# Side-chain swaps in a nanobody against bacterial ribonuclease P protein

A surface that mixes lysines with exposed hydrophobic side chains sets a binder two tasks: it has to cover the greasy parts while leaving each charge with either water or a partner. That was the problem for this nanobody (VHH), whose target was the protein component of bacterial ribonuclease P. All structures here were predicted, and every binding verdict was computed from them rather than measured.

Target sequence: MLAKYYKLNIAEFIKKRPSFVKKGPFFAVKIAANGLSYSRFGVVVGKKVNKRATERNKIKRIFYEAIRVRNLQNIAGNDVLIIVYPEINQFAREEVIKAVKGYEFV

Starting nanobody: QVQLQESGGGLVQPGGSLRLSCAASGFTFSDDAMSWVRQAPGEGREWVSDISGDGRYTYYADSVKGRFTIARDNVKNTLYLLMDSLKSDDTAVYYCARFGYNEDDDDLHYYWGQGTQVTVSS

Modelled complex:
């Protein structure tokens, strides 16, 4: 479980910060400098991915747990927005977990 | 109601320059990061550049770095794209865009203007 102060305020990120775009197999990543000694992460899973909120939250947890376990939040200086795409539905759960665990978000 | 109106497009020769403008209304312009996005015929929309609300931070797609400059005037509520060293590959409709997040739906939307055509041909 990722602590709340490592959670990105998505609305404020979108309003105030430019970002670079990188791609994973079923998600995109926007990254901006934040000037802090740590990083913050947000995950967006829209209704086009899954209409059930409980299922969208399960997908978000995969990303947040991978971030927490790898301690990426303690790497300095990045605000990171992860945008999950419907293409995730083309992958088995185990493939999703493996891809997310290995991805260099920062 | 958010309104974005692009202008300044036209026909230009390769190596030429243009300055695009976007008039913004219906929101607090200075609070929001803004984007330029373009769409060539038969293609999807391509991100071009971002600028922070206060204008201090700018980012560019690799395809335009060193040639394009994004700027904003928060007194006039206007976004700009200065395009230099234009190439035929830059031919597209250019859109001024505001990226929005709906907390209730956890959903992301671009809000676009009507676009301005840039055509680069010899």
């Amino acid at each position: 479980m990722l602590a709340k102060y490592y959670k990105l305020n998505i609305a404020e990120f979108i309003k105030k910060r430019p970002s670079f775009v990188k791609k994973g197999p079923f998600f995109a990543v926007k990254i901006a400098a934040n000037g802090l000694s740590y990083s913050r992460f947000g995950v967006v899973v829209g209704k086009k991915v899954n209409k059930r909120a409980t299922e969208r939250n399960k997908i978000k947890r995969i990303f947040y747990e991978a971030i927490r376990v790898r301690n990426l939040q303690n790497i300095a200086g990045n605000d990171v927005l992860i945008i999950v795409y419907p293409e995730i539905n083309q992958f088995a759960r185990e493939e999703v977990i493996k891809a997310v665990k290995g991805y260099e978000f920062v | 109601q958010v309104q974005l109106q692009e202008s300044g497009g036209g026909l230009v020769q390769p190596g030429g320059s243009l300055r695009l403008s976007c008039a913004a209304s219906g929101f607090t312009f200075s609070d929001d990061a803004m984007s330029w996005v373009r769409q060539a015929p038969g293609e999807g929309r391509e991100w071009v550049s971002d600028i922070s609300g206060d204008g201090r931070y700018t980012y560019y797609a690799d395809s335009v770095k060193g040639r394009f400059t994004i700027a904003r005037d928060n007194v006039k509520n206007t976004l700009y794209l200065l395009m230099d060293s234009l190439k035929s590959d830059d031919t597209a409709v250019y859109y001024c865009a505001r990226f929005g997040y709906n907390e209730d739906d956890d959903d992301l939307h671009y809000y676009w203007g009507q676009g301005t055509q840039v055509t680069v041909s010899s």

Numbering runs sequentially along each chain and follows no antibody scheme. In the starting model, CDR1 lay against target Lys15 and Lys16, and CDR2 covered Pro18 to Phe20. CDR3 reached across the target's Ile10, Ile14, Val44 and Ile83 to Lys47 and Lys60. Each variant was built on and compared with the reference, meaning the best design up to that point.

## Y59V

With Y59V, the binder was predicted to hold the target less tightly. Tyr59 in CDR2 had rested against target Pro18 and Phe20, whereas the valine variant could not be placed with confidence. Losing the ring's contact area may have mattered in this background, but without a reliable model that remained a guess. The starting design stayed the reference.

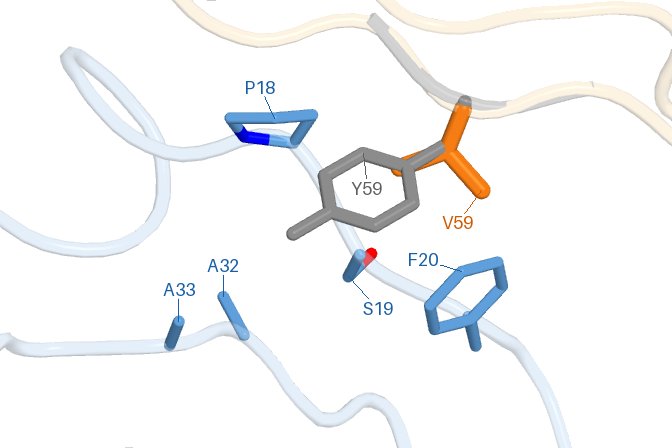
Y59V laid onto the earlier design's pose, with the old side chain gray, the new one orange, and target Pro18, Ser19, Phe20, Ala32 and Ala33 blue. Each close-up shows one of several predicted models, with close polar atoms joined by dashes; only those that persist from model to model count as bonds in the text.

## D106F

When introduced into CDR3, D106F impaired predicted binding. Binder Asp106 had formed a salt bridge with target Lys60 and a hydrogen bond to the backbone of target Val45. A phenyl ring can do neither, which probably explained the loss, although the variant's binding geometry was uncertain. Aspartate was kept.

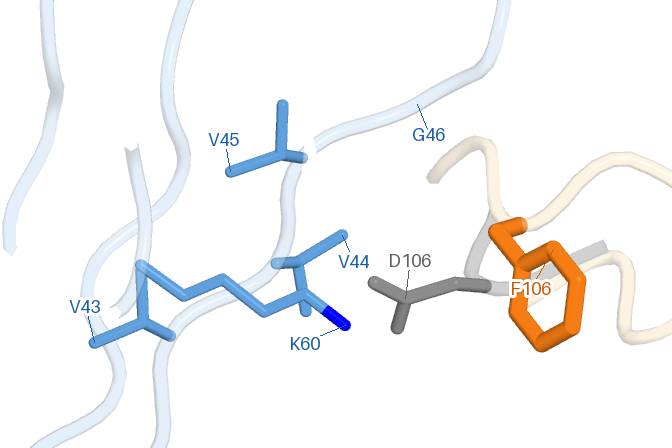
D106F beside target Val43 to Gly46 and Lys60.

## D32Y

The computed verdict on D32Y was strongly affinity-enhancing, and this variant became the reference. Both the old aspartate and the new tyrosine in CDR1 leaned on target Lys15. Elsewhere, binder Ala33, Trp47 and Leu108 gained contacts with target Pro18, Phe20 and Ile14, respectively, while binder Tyr57 lost touch with Pro18.

An acid beside a lysine looks attractive on paper, but Asp32 had made no salt bridge. Lysine also has a long hydrocarbon stem, and an aromatic ring plausibly covered it better, helping the surrounding interface settle.

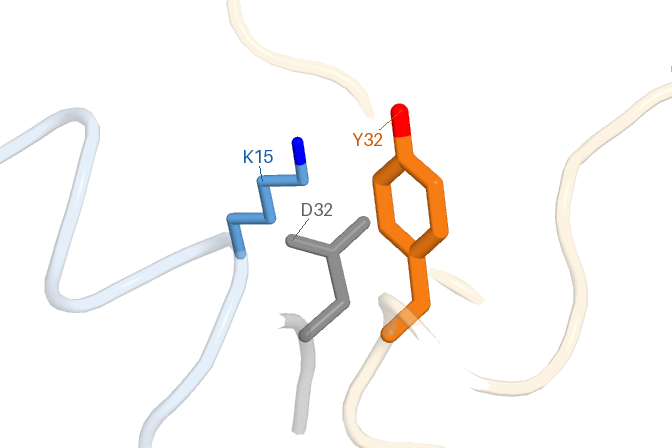
D32Y next to target Lys15.

## S52V

The S52V variant was judged highly detrimental to predicted binding and was dropped. Ser52 in CDR2 had sat against target Pro18, and with valine no dependable arrangement of the complex emerged. A hydrophobic side chain might seem a natural neighbour for proline, but valine branches close to the backbone and may have been too bulky for this spot.

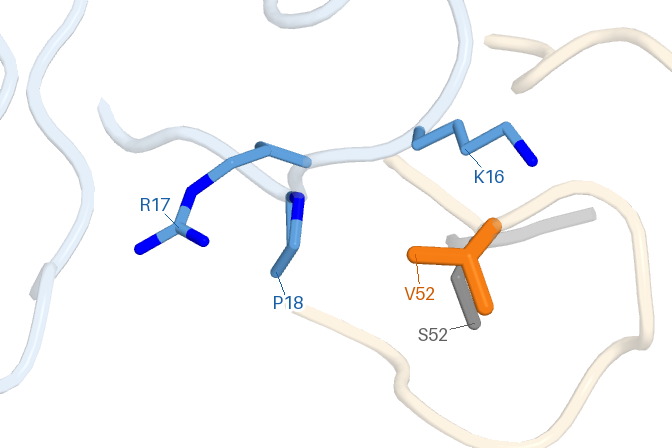
S52V with target Lys16, Arg17 and Pro18.

## Y101K

Next came Y101K, which left predicted affinity far below that of the reference. Tyr101 in CDR3 had covered Ile10, Ala11 and Ile14 on a target helix, whereas lysine found no lasting partner. Binder Asp106 also lost its contacts with target Val44, Val45 and Lys60. A flexible cation was probably a poor match for a nonpolar patch on an already basic protein, so tyrosine stayed.

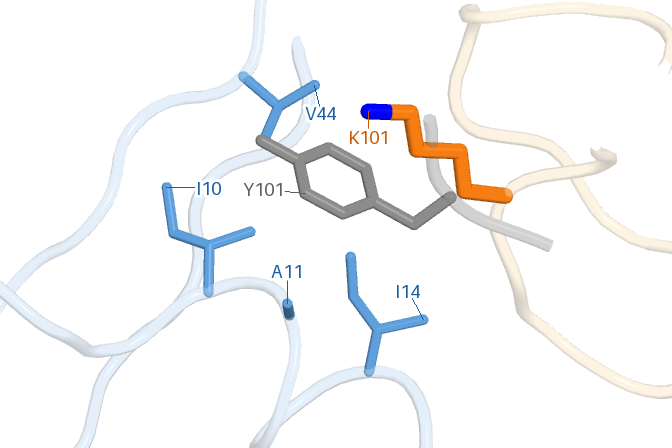
Y101K alongside target Ile10, Ala11, Ile14 and Val44.

## L108W

With L108W, the modelled binder appeared to bind much less tightly. Leu108 in CDR3 had nestled among target Ile14, Val44 and Ile83. Tryptophan is also hydrophobic, but its rigid double ring likely needed more room than those residues offered. The model was too uncertain to confirm a clash, and the reference kept leucine.

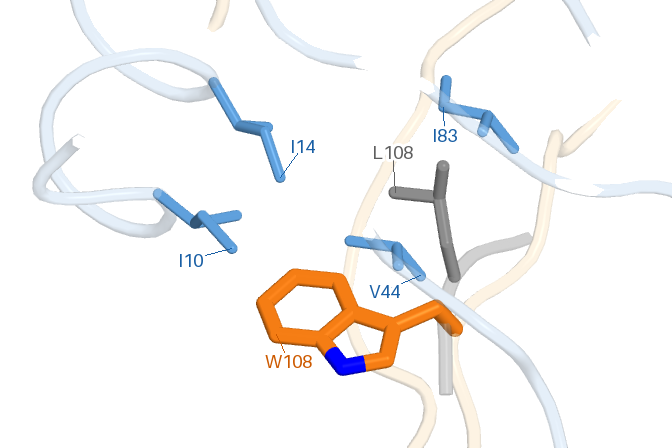
L108W among target Ile10, Ile14, Val44 and Ile83.

## D50E

Introducing D50E into CDR2 weakened predicted binding, and the swap was set aside. Glutamate reproduced what aspartate did in the reference: it touched target Pro18, hydrogen-bonded to the Ser19 backbone and paired with Lys30. The contacts therefore did not explain the result. One possibility was that the longer side chain cost more to hold in the same arrangement.

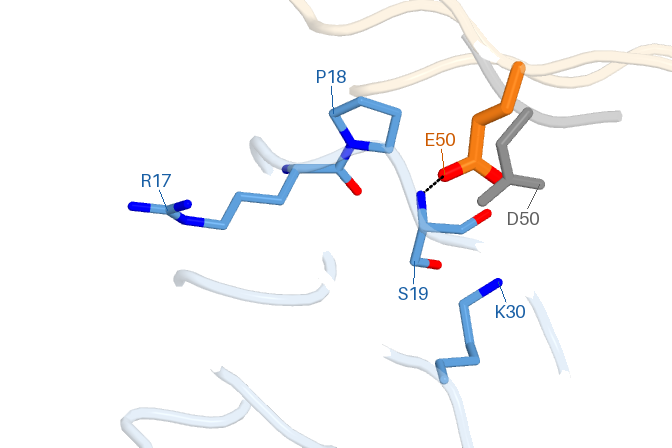
D50E near target Arg17, Pro18, Ser19 and Lys30.

## F99L

F99L came out as strongly affinity-reducing in the prediction. Phe99 in CDR3 had spanned target Ile14 and Lys30, but leucine reached only Ile14. Binder Ala33 and Trp47 also parted from target Pro18 and Phe20, and binder Asp50 lost its hydrogen bond to target Ser19. The ring seemed to support the neighbouring interface in a way that a smaller hydrophobe could not, and it was retained.

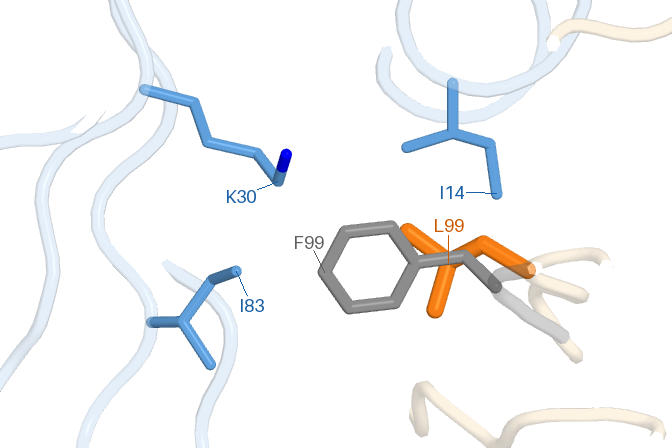
F99L with target Ile14, Lys30 and Ile83.

## L108N

For the L108N variant, the computed verdict was severely detrimental, leaving the reference unchanged. No trustworthy pose replaced the one in which binder Leu108 met target Ile14, Val44 and Ile83. Asparagine resembles leucine in shape, so polarity was the likelier problem: an amide gives up hydrogen bonds to water when buried, and hydrocarbon side chains cannot replace them.

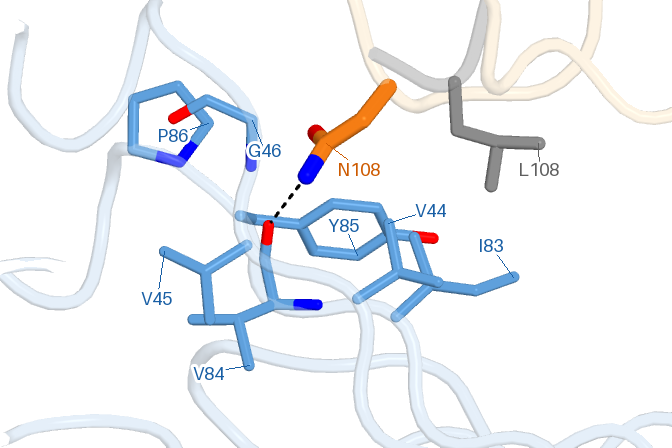
L108N with target Val44 to Gly46 and Ile83 to Pro86.

## F99D

Relative to the reference, F99D sharply lowered the expected affinity and was rejected. An aspartate could in principle have paired with target Lys30, but the prediction did not settle on a convincing complex. Binder Asp50 already served that lysine, so the swap presumably traded the ring's packing against target Ile14 and Lys30 for a redundant charge beside nonpolar surface.

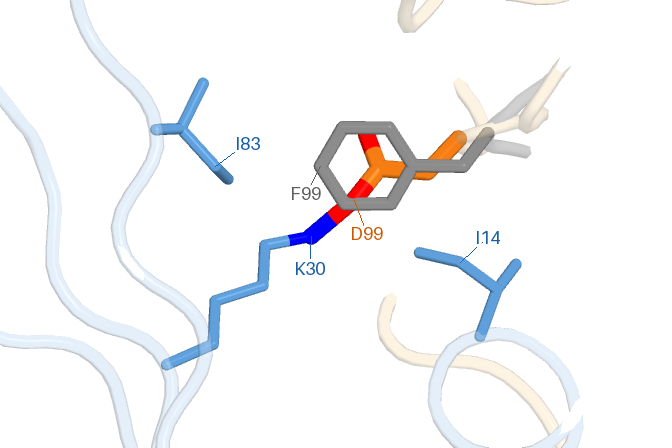
F99D beside target Ile14, Lys30 and Ile83.

## D106M

With D106M, the binder was expected to grip the target less firmly. In the reference, Asp106 lay against target Val44 as well as bonding to the Val45 backbone and Lys60. Methionine only grazed those residues and target Gly46. Its flexibility apparently could not make up for the missing carboxylate, and the swap went no further.

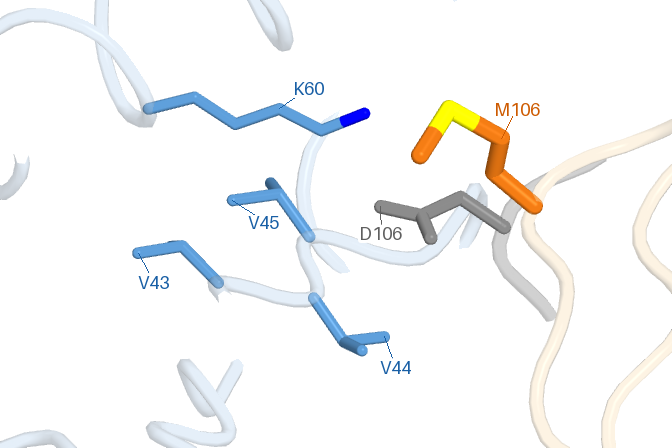
D106M near target Val43, Val44, Val45 and Lys60.

## D106L

When placed in the reference, D106L impaired modelled binding and was not kept. Leucine made only glancing contact with target Val44 to Lys47 and Arg56. Next door, binder Asp105 gained a backbone-to-backbone hydrogen bond with target Lys47 but lost its packing and salt bridge there. Together with phenylalanine and methionine, this suggested that position 106 depended on polar interactions, despite the valines nearby.

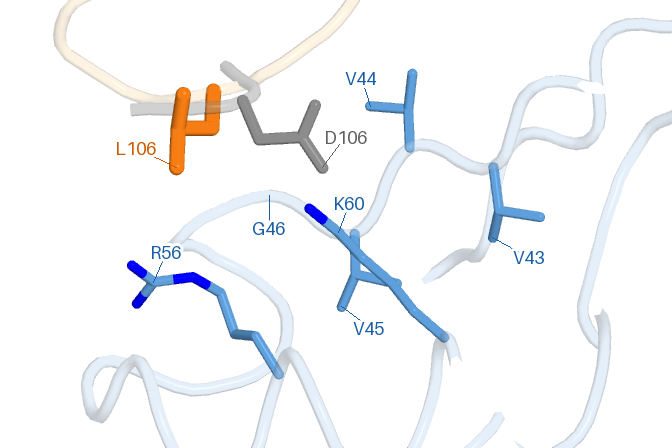
D106L with target Val43 to Gly46, Arg56 and Lys60.

## L108V

L108V registered as affinity-enhancing in the prediction and joined D32Y in the new reference. Valine kept the contacts with target Val44 and Ile83 while giving up Ile14, and binder Tyr59 picked up target Ala32. Read alongside tryptophan and asparagine, the result pointed to a preference for a compact nonpolar side chain, perhaps because it let the binder seat more comfortably.

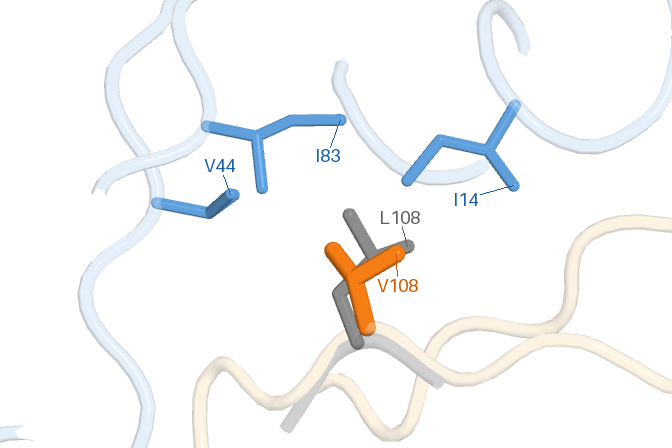
L108V among target Ile14, Val44 and Ile83.

## Y32E

The Y32E variant was rated very detrimental to computed binding, so tyrosine remained. The CDR1 ring had lain along target Lys15, and with glutamate the binder's placement became unreliable. Both acids had now fared much worse than tyrosine here, supporting the inference that covering this lysine mattered more than offering it an opposite charge.

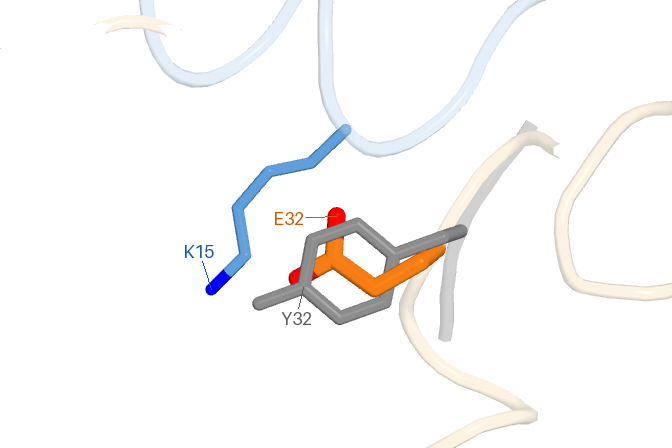
Y32E next to target Lys15.

## Y59I

In the case of Y59I, predicted affinity fell far below the reference, which stayed as it was. By this stage, binder Tyr59 touched target Pro18, Ser19, Phe20 and Ala32 and hydrogen-bonded to the backbone of target Ala33. Isoleucine kept only the Pro18 to Phe20 stretch. Binder Ala33, Asp105 and Asp106 also lost their packing against target Pro18, Lys47 and Val44, respectively, hinting at a disturbance that reached CDR3.

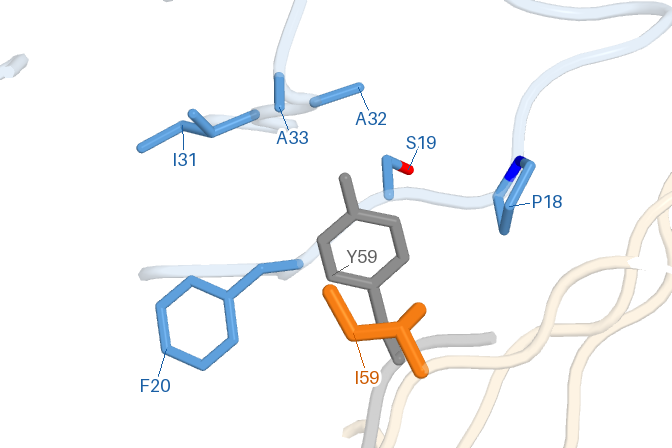
Y59I with target Pro18 to Phe20 and Ile31 to Ala33.

## Y59V on the D32Y/L108V background

With Y59V, this binder was predicted to bind more tightly, and the swap was carried forward. Like isoleucine, valine covered target Pro18 to Phe20 and gave up tyrosine's other contacts, and binder Ala33 again left Pro18. This time, however, the CDR3 packing survived, which may have separated the two branched residues. The contacts did not reveal why valine beat tyrosine.

The same swap had lowered predicted binding in the starting design. Its effect thus depended on the D32Y/L108V background, though neither swap could be singled out as the cause.

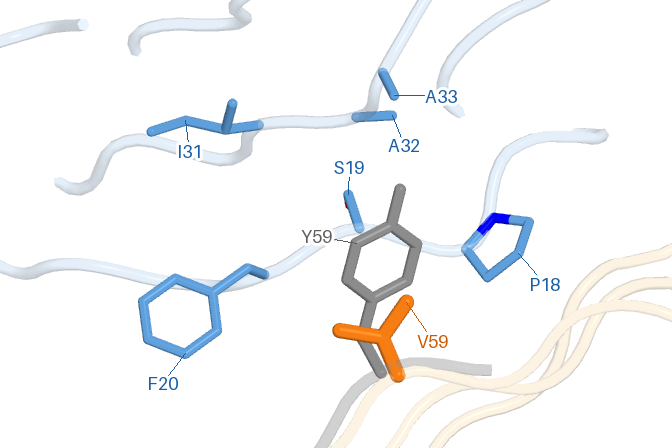
Y59V with target Pro18 to Phe20 and Ile31 to Ala33.

## D32Y/Y59V/L108V

The best design overall carried D32Y/Y59V/L108V. It ranked far above the start in predicted binding, and its interface was modelled with confidence.

Final nanobody: QVQLQESGGGLVQPGGSLRLSCAASGFTFSDYAMSWVRQAPGEGREWVSDISGDGRYTVYADSVKGRFTIARDNVKNTLYLLMDSLKSDDTAVYYCARFGYNEDDDDVHYYWGQGTQVTVSS

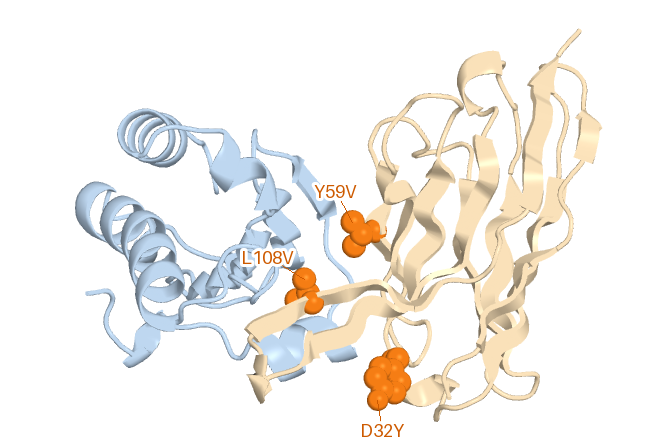
The whole final complex, with the target pale blue, the binder pale orange and the side chains changed by D32Y/Y59V/L108V as orange spheres.

## What this target wanted from a binder

The predictions favored a well-fitted hydrophobic centre in CDR3: aromatic rings at binder positions 99 and 101 over the target helix around Ile14, and a compact valine at 108 against target Val44 and Ile83. In CDR1, they preferred tyrosine at 32 along target Lys15. In CDR2, they favored a small serine at 52, and valine at 59 only with D32Y/L108V in place.

The favored acids had specific partners. Binder Asp50 and Asp106 each combined a salt bridge, to target Lys30 and Lys60 respectively, with a hydrogen bond to the target backbone. Binder Asp105 and Asp107 paired with target Lys47 and Lys48 in the final model, although neither was varied.

On the binder, the predictions argued against acids at 32 or 99, leucine at 99, lysine at 101, hydrophobes at 106, and bulky or polar residues at 108. Even modest additions of size, such as glutamate at 50, valine at 52 or isoleucine rather than valine at 59, were disfavored.